Mutations in a minibinder designed against CheW

The starting design is a helical minibinder of 64 residues, and it has no reliably predicted position on its target, the chemotaxis protein CheW from Spirochaetota. All structures and outcomes here are computed, and none is confirmed by experiment.

Target sequence: MSTDAENQYVAFKLGNEEYGVKILSVQEIYSLPVLTRIPNTPPFIKGVINLRGDVIPIIDLRTKFNMEHQETGKNSVIIVAKTGAEEKNLKTIGMVVDTVSDVLTFSRDNIQDMPEFSSGINTRYIEKMGKIGDRLVILLNLEKLLSLEELTQIDSISRK

Starting binder sequence: SMSPRERFQMALMIAGKRNEGTLSEEEEEFLREMLADYYGYPPEDLEDMTAEELVELFFEGIRQ

Computed backbone of the complex, before any changes:
């Protein structure tokens, strides 16, 4: 088999925008269950689930990205993935998305680096942009999605 | 044997390979077994499905 897995992304939607995360970081995807709310957590924490004995924090990506708030739809899913800056200290999180649309492969022919924009907007978690036909897919860098402070906060939630 | 997580991740990778070309017979059979075992689809309904139909059905299963 080729190393195509390193170029594969799970594509998902938040509103009208399409995003992707590396498939090798994704552990599970399933429909949004009833979440357990935890008081006094950061605003981007939607709640937790129990996944085979592990408490997994569930991230509201719309809140994290400062997007308009919308109610989760009936097609909403949770993408369970590893995130973090260091391979030894990866954390398992869930991300609520509007729907999972596809698994896409991006090669050098249809992927491009995002230009650096130093305008006071934190876009470090946007790695690249992929194009397939008329679709533009924003490829997220899960290693940079959460700050060290945010990772510490979710680690204290998962420890229980 | 593969854990449920490993089977799911493999199914995702196989679904992605469709965009690069045809799936092997082994890859198609993996998807059929996954759909039958984890999502309860009758095997006879899966037997004649194309790779594209199997992948679409897999994503329907995720969203259910």
């Amino acid at each position: 088999m080729s190393t195509d897995a390193e170029n594969q992304y799970v594509a998902f939607k938040l509103g009208n925008e399409e995003y992707g995360v590396k498939i090798l970081s994704v552990q599970e995807i399933y429909s949004l269950p009833v979440l357990t709310r935890i008081p006094n957590t950061p605003p981007f924490i939607k709640g937790v689930i129990n996944l085979r004995g592990d408490v997994i924090p569930i991230i509201d990506l719309r809140t994290k990205f400062n997007m308009e708030h919308q109610e989760t739809g009936k097609n909403s899913v949770i993408i369970v993935a590893k995130t973090g800056a260091e391979e030894k200290n990866l954390k398992t999180i869930g991300m609520v998305v509007d729907t999972v649309s596809d698994v896409l492969t991006f090669s050098r022919d249809n992927i491009q680096d995002m230009p650096e924009f130093s305008s006071g907007i934190n876009t470090r978690y946007i790695e690249k942009m992929g194009k397939i036909g008329d679709r533009l897919v924003i490829l997220l860098n899960l290693e940079k999605l959460l700050s060290l402070e945010e990772l510490t906060q979710i680690d204290s939630i998962s420890r229980k | 044997s593969m854990s449920p997580r490993e089977r799911f991740q493999m199914a995702l990778m196989i679904a992605g390979k469709r965009n690069e070309g045809t799936l092997s017979e082994e890859e198609e059979e993996f998807l059929r077994e996954m759909l039958a075992d984890y999502y309860g689809y009758p095997p006879e309904d899966l037997e004649d499905m194309t790779a594209e139909e199997l992948v679409e059905l897999f994503f329907e299963g995720i969203r259910q």

Each variant mutates the binder and is compared with the reference, the best design so far, which is initially the starting design.

1. Q: In predicted binding, is Gly16Trp an improvement or a regression over the reference? A: A regression. The mutation puts a bulky ring on helix 1 where there is no side chain. Neither design docks convincingly, so contacts cannot explain the difference.

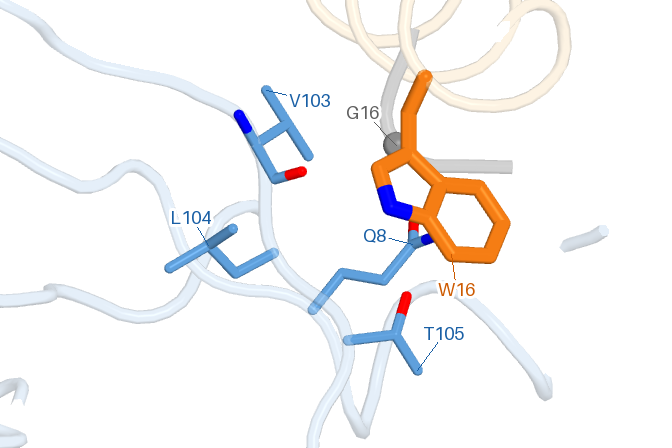
Gly16Trp near target Gln8, Val103, Leu104 and Thr105, with the old side chain gray, the new one orange and target residues blue. These views use one predicted model apiece and draw its polar contacts as dashes; a bond that most other predictions lack is treated as absent in the text.

2. Q: Is Gln9Asn a gain or a loss for predicted binding? A: Seemingly a loss. This helix 1 side chain keeps its amide but becomes one carbon shorter. The binder's placement stays uncertain, so no particular contact can be blamed.

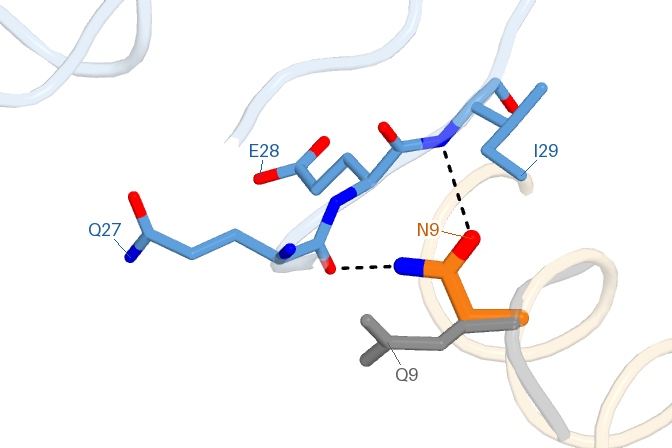
Gln9Asn near target Gln27, Glu28 and Ile29, with the old binder laid onto the new pose.

3. Q: If the reference acquires Arg18Val, which way does predicted binding move? A: Downward, most likely. A long, positive side chain on helix 1 gives way to a short, nonpolar one. With neither design settled on the target, the cause is unclear.

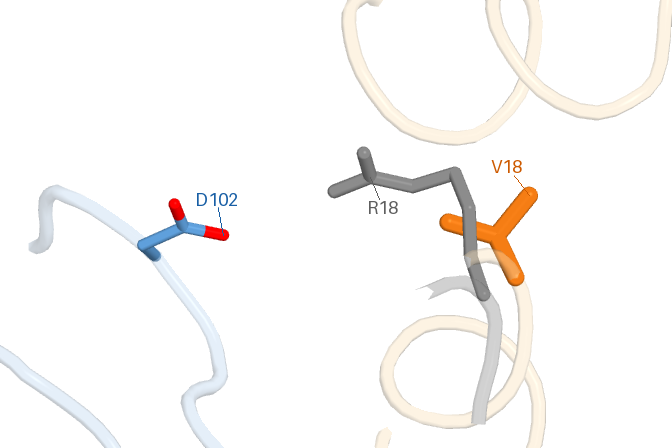
Arg18Val near target Asp102.

4. Q: Would Tyr38Arg be considered an affinity-maturing change? A: Yes, it is predicted to mature affinity. The tyrosine version has no dependable placement, whereas Arg38, on helix 2, forms a salt bridge with target Glu28 and a hydrogen bond to the backbone of target Ile29. Pairing opposite charges plausibly helps anchor the binder. This variant becomes the reference.

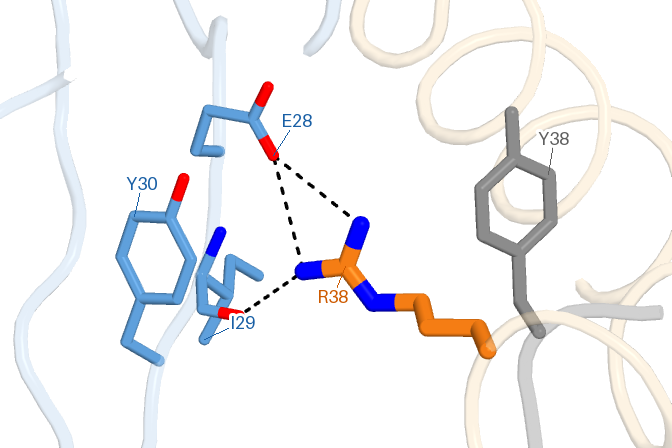
Tyr38Arg near target Glu28, Ile29 and Tyr30.

5. Q: Does Arg63Leu improve on the reference in modelled binding, or regress? A: It regresses. Arg63, on helix 4, donates a hydrogen bond to the backbone of target Val100. Leucine has no side-chain donor and rests against target Asn75 instead, while binder Gln64 loses its backbone hydrogen bond to target Ser31. Nonpolar contact seems a poor substitute for these bonds.

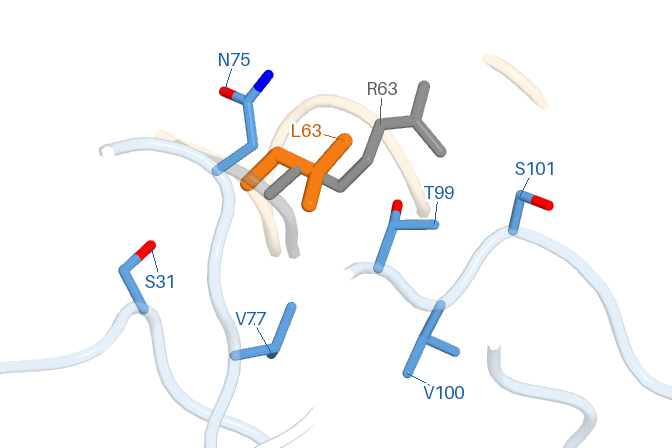
Arg63Leu near target Ser31, Asn75 and Val100.

6. Q: Would you expect Leu12Ile to be a gain or a loss for binding? A: A predicted loss. Leu12, on helix 1, nestles into a hydrophobic patch formed by target Val10, Ile23, Ile29 and Val103. With isoleucine, the docking becomes uncertain. The two residues are the same size, so branching closer to the backbone probably spoils the fit or strains the helix.

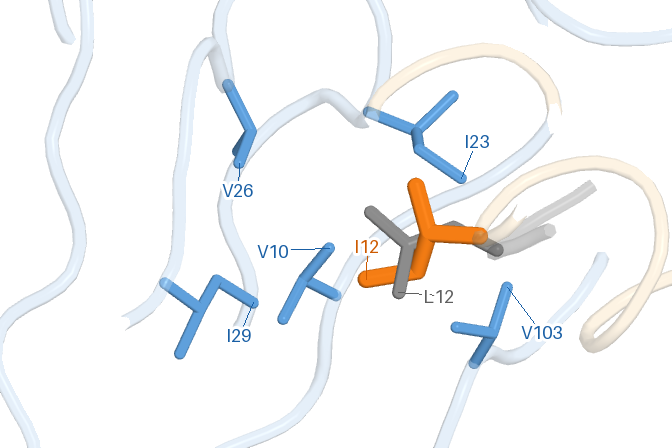
Leu12Ile near target Val10, Ile23, Ile29 and Val103.

7. Q: With Gln9Val in the reference, where does computed binding go? A: Most likely down. Gln9 hydrogen-bonds to the backbone of target Val26, while valine only grazes target Ile23 and Val26. Since asparagine also fares worse here, the position appears to need both an amide and the length to deliver it.

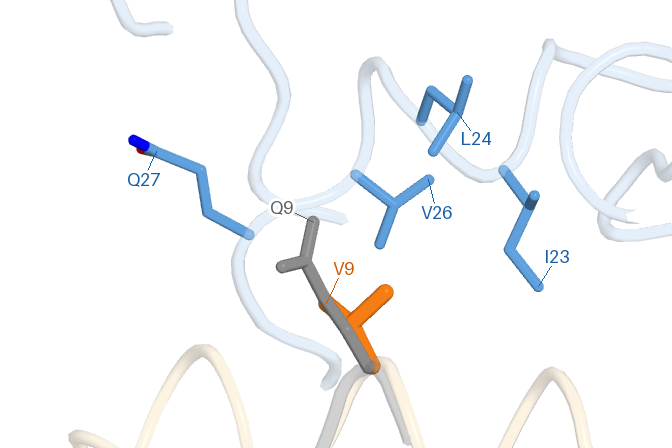
Gln9Val near target Ile23 and Val26.

8. Q: Is Ile62Gly predicted to mature affinity? A: No, it sharply erodes predicted affinity. Ile62, on helix 4, lies against target Ile29, and the glycine variant has no well-defined docking. Removing the side chain probably costs both hydrophobic contact and some stiffness at the end of the helix.

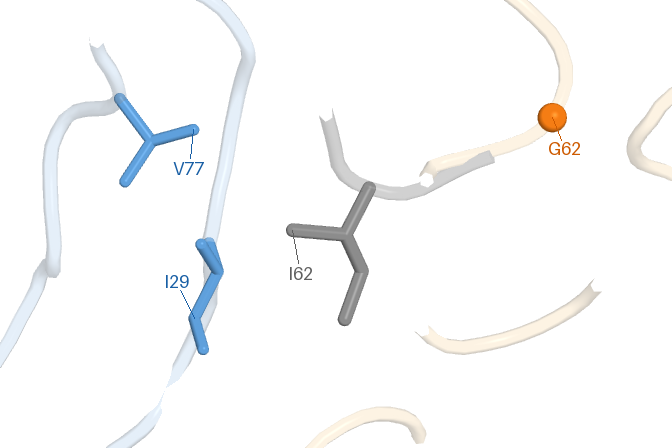
Ile62Gly near target Ile29 and Val77, with the variant laid onto the earlier design's pose.

9. Q: For predicted binding, is Ile14Leu an improvement or a regression? A: A large improvement. Neither residue at this helix 1 position touches the target consistently, but contacts shift elsewhere. Binder Leu12 and Ala15 now meet target Val26 and Val103, respectively, and binder Ile62 forms a hydrogen bond with target Ser31, backbone to backbone. Binder Arg5 is no longer close to the like-charged target Arg52, though binder Arg38 loses its bond to target Ile29. Leucine suits helices better than isoleucine and may help helix 1 seat itself. The reference is now Tyr38Arg/Ile14Leu.

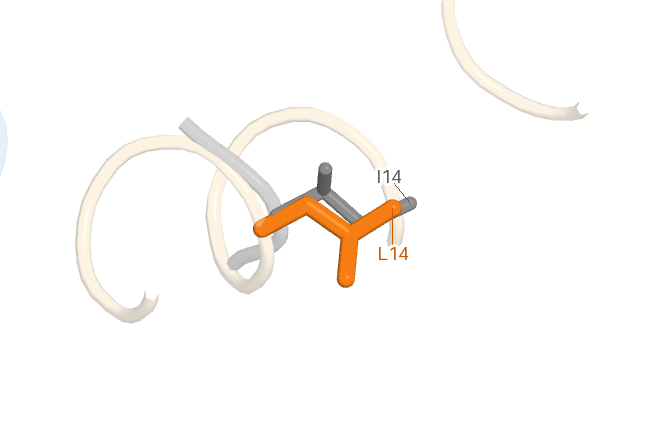
Ile14Leu, with no target residue close enough to be drawn.

10. Q: Does Arg63Glu look like a gain or a loss for binding? A: A large loss, by the prediction. Arg63 leans on target Asn75 and hydrogen-bonds to the backbone of target Val100; with glutamate, the binder's position becomes doubtful. Like leucine, glutamate cannot donate that bond, and its negative charge may be unwelcome beside a backbone carbonyl.

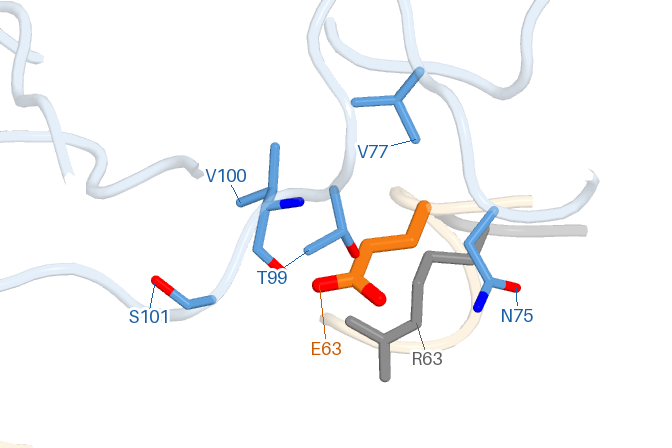
Arg63Glu near target Asn75 and Val100, with the variant laid onto the earlier design's pose.

11. Q: Suppose the reference takes on Glu27Lys: which way is binding expected to move? A: Far downward, most likely. Glu27, on helix 2, only brushes target Met1, yet the lysine variant no longer docks reliably. So light a contact does not explain so large an effect.

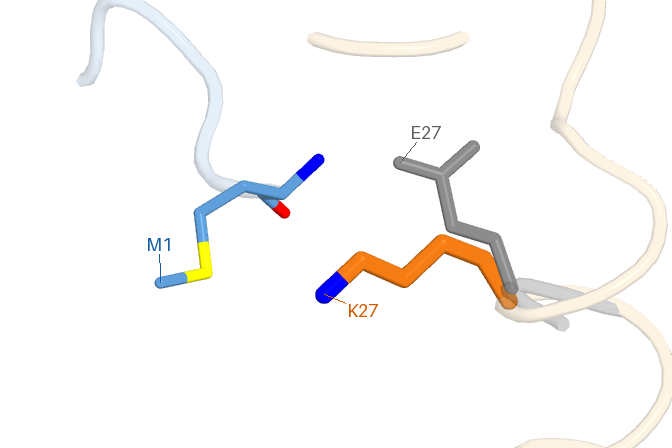
Glu27Lys near target Met1, with the variant laid onto the earlier design's pose.

12. Q: Would Met13Thr count as affinity-maturing? A: No, predicted affinity erodes greatly. Met13, on helix 1, lies against target Ala5 and Ile23, and its backbone hydrogen-bonds to target Gln8. Threonine keeps only the backbone bond, and binder Ala15 loses contact with target Val103. The short, branched side chain probably lacks the necessary reach.

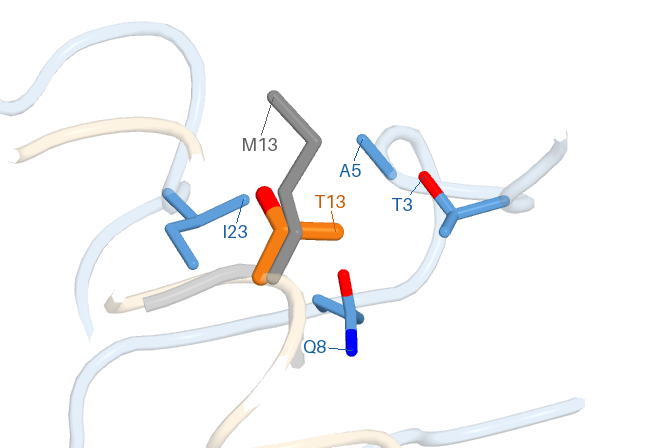
Met13Thr near target Ala5, Gln8 and Ile23.

13. Q: Is Glu20Lys an improvement or a regression in computed binding? A: A regression. Glu20, on helix 1, both touches target Thr105 and hydrogen-bonds to it. Lysine keeps the contact but loses the bond, which suggests that this threonine is better served by an acceptor such as a carboxylate.

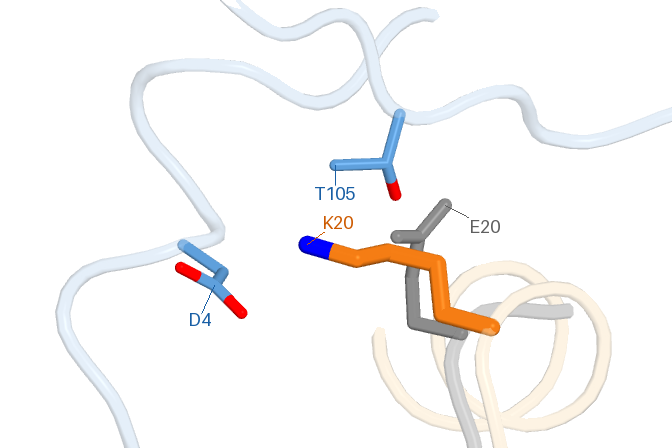
Glu20Lys near target Asp4 and Thr105.

14. Q: Is predicted binding likely to gain or lose from Phe59Tyr? A: It seemingly loses. Phe59, on helix 4, sits against target Val100 and Asp102. Tyrosine keeps the Asp102 contact and adds a hydrogen bond to the backbone of target Val103. Binder Arg38 and Arg63 gain bonds to the backbones of target Ile29 and Ser101, respectively, and binder Ile62 meets target Val100. However, binder Arg18 loses its salt bridge and binder Asn19 its hydrogen bond, both with target Asp102, and binder Ala15 leaves target Val103. The added hydroxyl may disrupt more than it contributes.

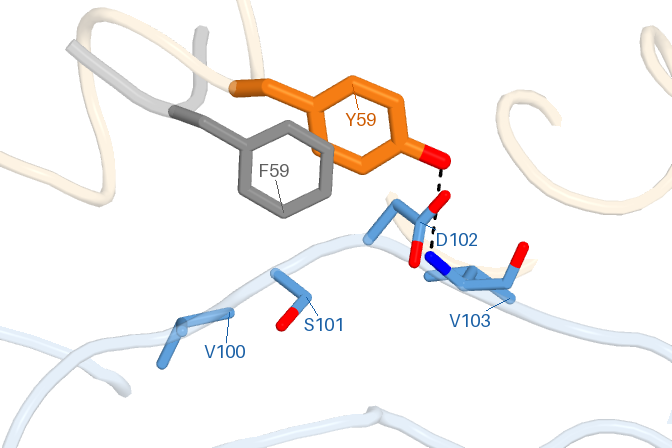
Phe59Tyr near target Val100, Asp102 and Val103.

15. Q: If Gly16Asn enters the reference, what happens to modelled binding? A: It most likely falls steeply. Gly16 lightly touches target Gln8, Val103 and Thr105, and the asparagine variant finds no clear placement. With tryptophan also faring worse, the likely explanation is that helix 1 passes too close to the target here to leave room for these side chains.

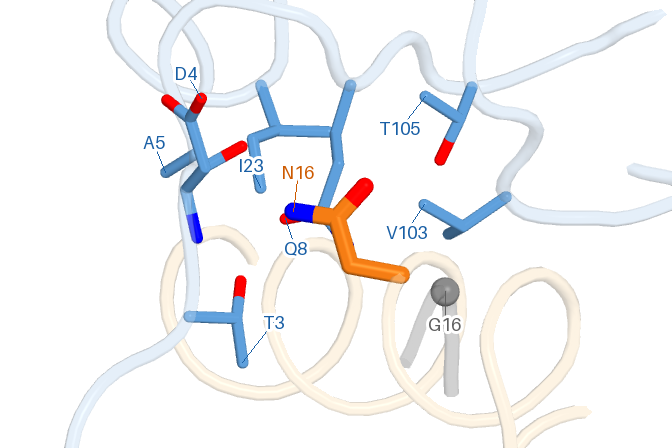
Gly16Asn near target Gln8, Val103 and Thr105, with the variant laid onto the earlier design's pose.

16. Q: Is Glu27Gln expected to mature affinity? A: No, it erodes predicted affinity severely. Glutamine has nearly the shape of glutamate but no charge, and the docking again becomes uncertain. Together with the lysine result, this suggests that the negative charge matters, although the faint contact with target Met1 does not show why.

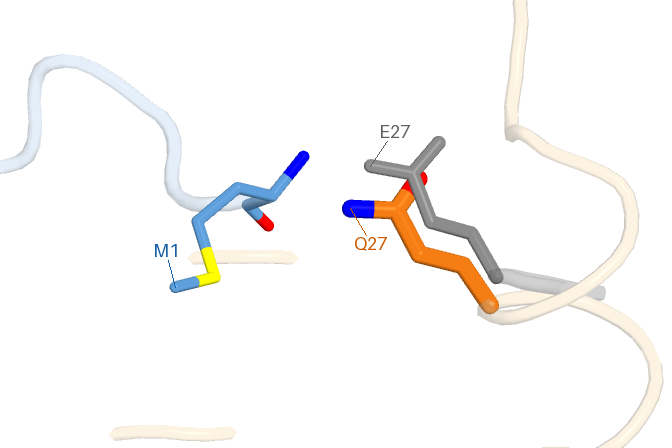
Glu27Gln near target Met1, with the variant laid onto the earlier design's pose.

17. Q: In predicted binding, is Met13Gln an improvement or a regression? A: An improvement. Glutamine keeps methionine's contact with target Ala5 and the backbone bond to target Gln8. It gives up target Ile23 but touches and hydrogen-bonds to target Thr3. Binder Gln9 and Lys17 gain bonds to the backbones of target Ile23 and Ser2, respectively, while binder Ala15 loses target Val103. Unlike threonine, glutamine seems long enough to carry a polar tip to the target's N-terminal segment. Met13Gln joins the reference.

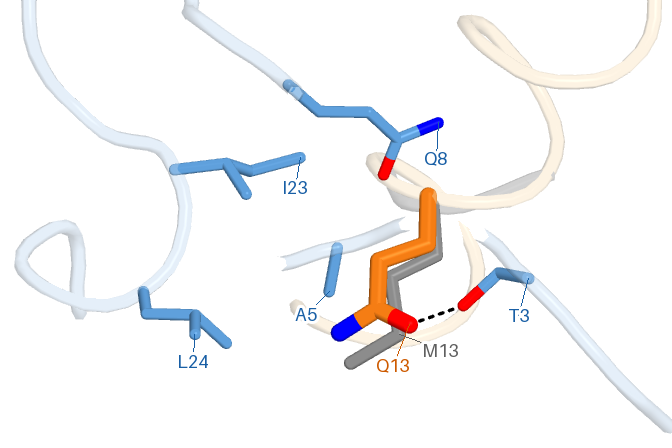
Met13Gln near target Thr3, Ala5, Gln8 and Ile23.

18. Q: Would you call Glu27Asp a gain or a loss for binding? A: Seemingly a heavy loss in predicted binding. Glu27 now rests against target Met1, while the shorter aspartate makes no lasting contact. Binder Phe30 also loses target Met1, and binder Lys17 and Ile62 lose their bonds to the backbones of target Ser2 and Ser31, respectively. Taken together, the substitutions here suggest that glutamate's length matters as well as its charge.

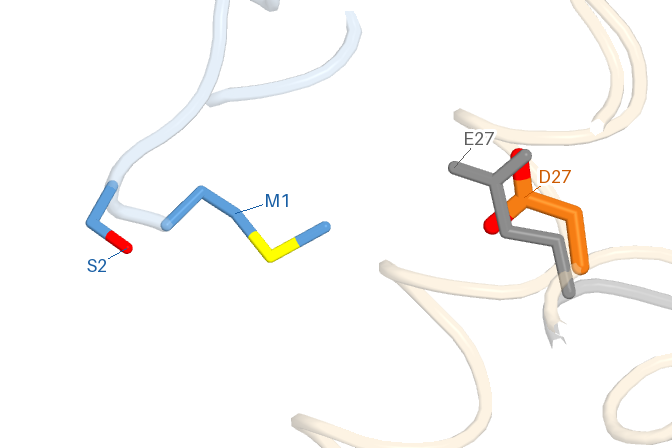
Glu27Asp near target Met1 and Ser2.

19. Q: Should the reference acquire Leu14Val, which way would predicted binding move? A: Sharply downward, most likely. Leu14 only skims target Met1 and Thr3, whereas valine sits against that Met1. Binder Gln9 gains contact and a hydrogen bond with target Leu24, and binder Gln13 meets target Ile23. But binder Arg5 loses its salt bridge with target Glu28, binder Leu12 leaves target Val10, and binder Arg63 leaves target Asn75. Valine, like isoleucine, branches next to the backbone, so it may unsettle helix 1.

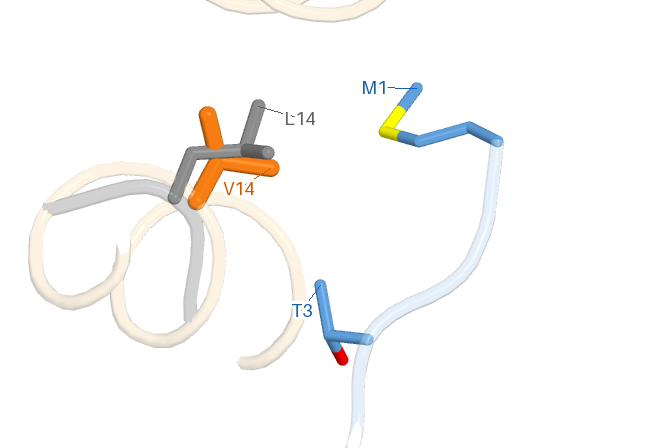
Leu14Val near target Met1 and Thr3.

The best design overall is Met13Gln/Ile14Leu/Tyr38Arg. It is predicted to bind far better than the starting design, and its modelled interface is confidently defined.

Final binder sequence: SMSPRERFQMALQLAGKRNEGTLSEEEEEFLREMLADRYGYPPEDLEDMTAEELVELFFEGIRQ

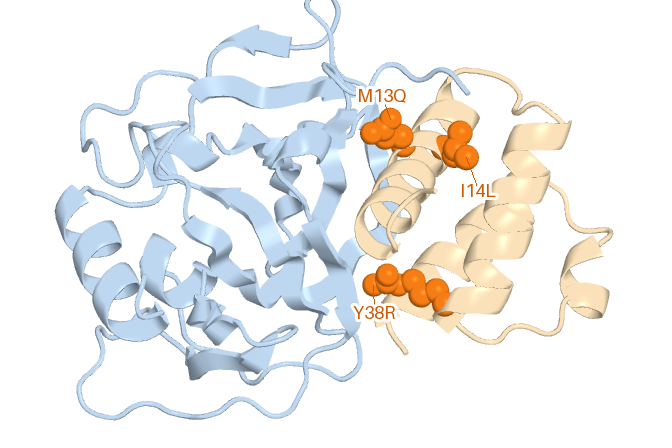
The whole final complex, with the target pale blue, the binder pale orange and the side chains that differ from the start as orange spheres.

The predictions favor a hydrophobic center, with binder Leu12 against target Val10, Ile23 and Ile29, binder Ile62 against target Ile29, and binder Phe59 against target Val100 and Asp102. Around it, they favor positive side chains facing the target's acids: binder Arg5 and Arg38 at target Glu28, and binder Arg18 at target Asp102. Long polar side chains supply hydrogen bonds, from binder Gln9 and Arg63 to the target's backbone and from binder Gln13 to target Thr3. Glutamate is preferred at binder position 20, beside target Thr105, and at position 27, beside target Met1. Leucine at binder position 14 seems to help indirectly.

The predictions disfavor branching next to the backbone at binder positions 9, 12, 13 and 14, added bulk at Gly16, a hydroxyl on Phe59, and loss of the Ile62 side chain or the Arg63 donor. Even conservative swaps at binder Glu27 are best avoided, modest as its contact looks.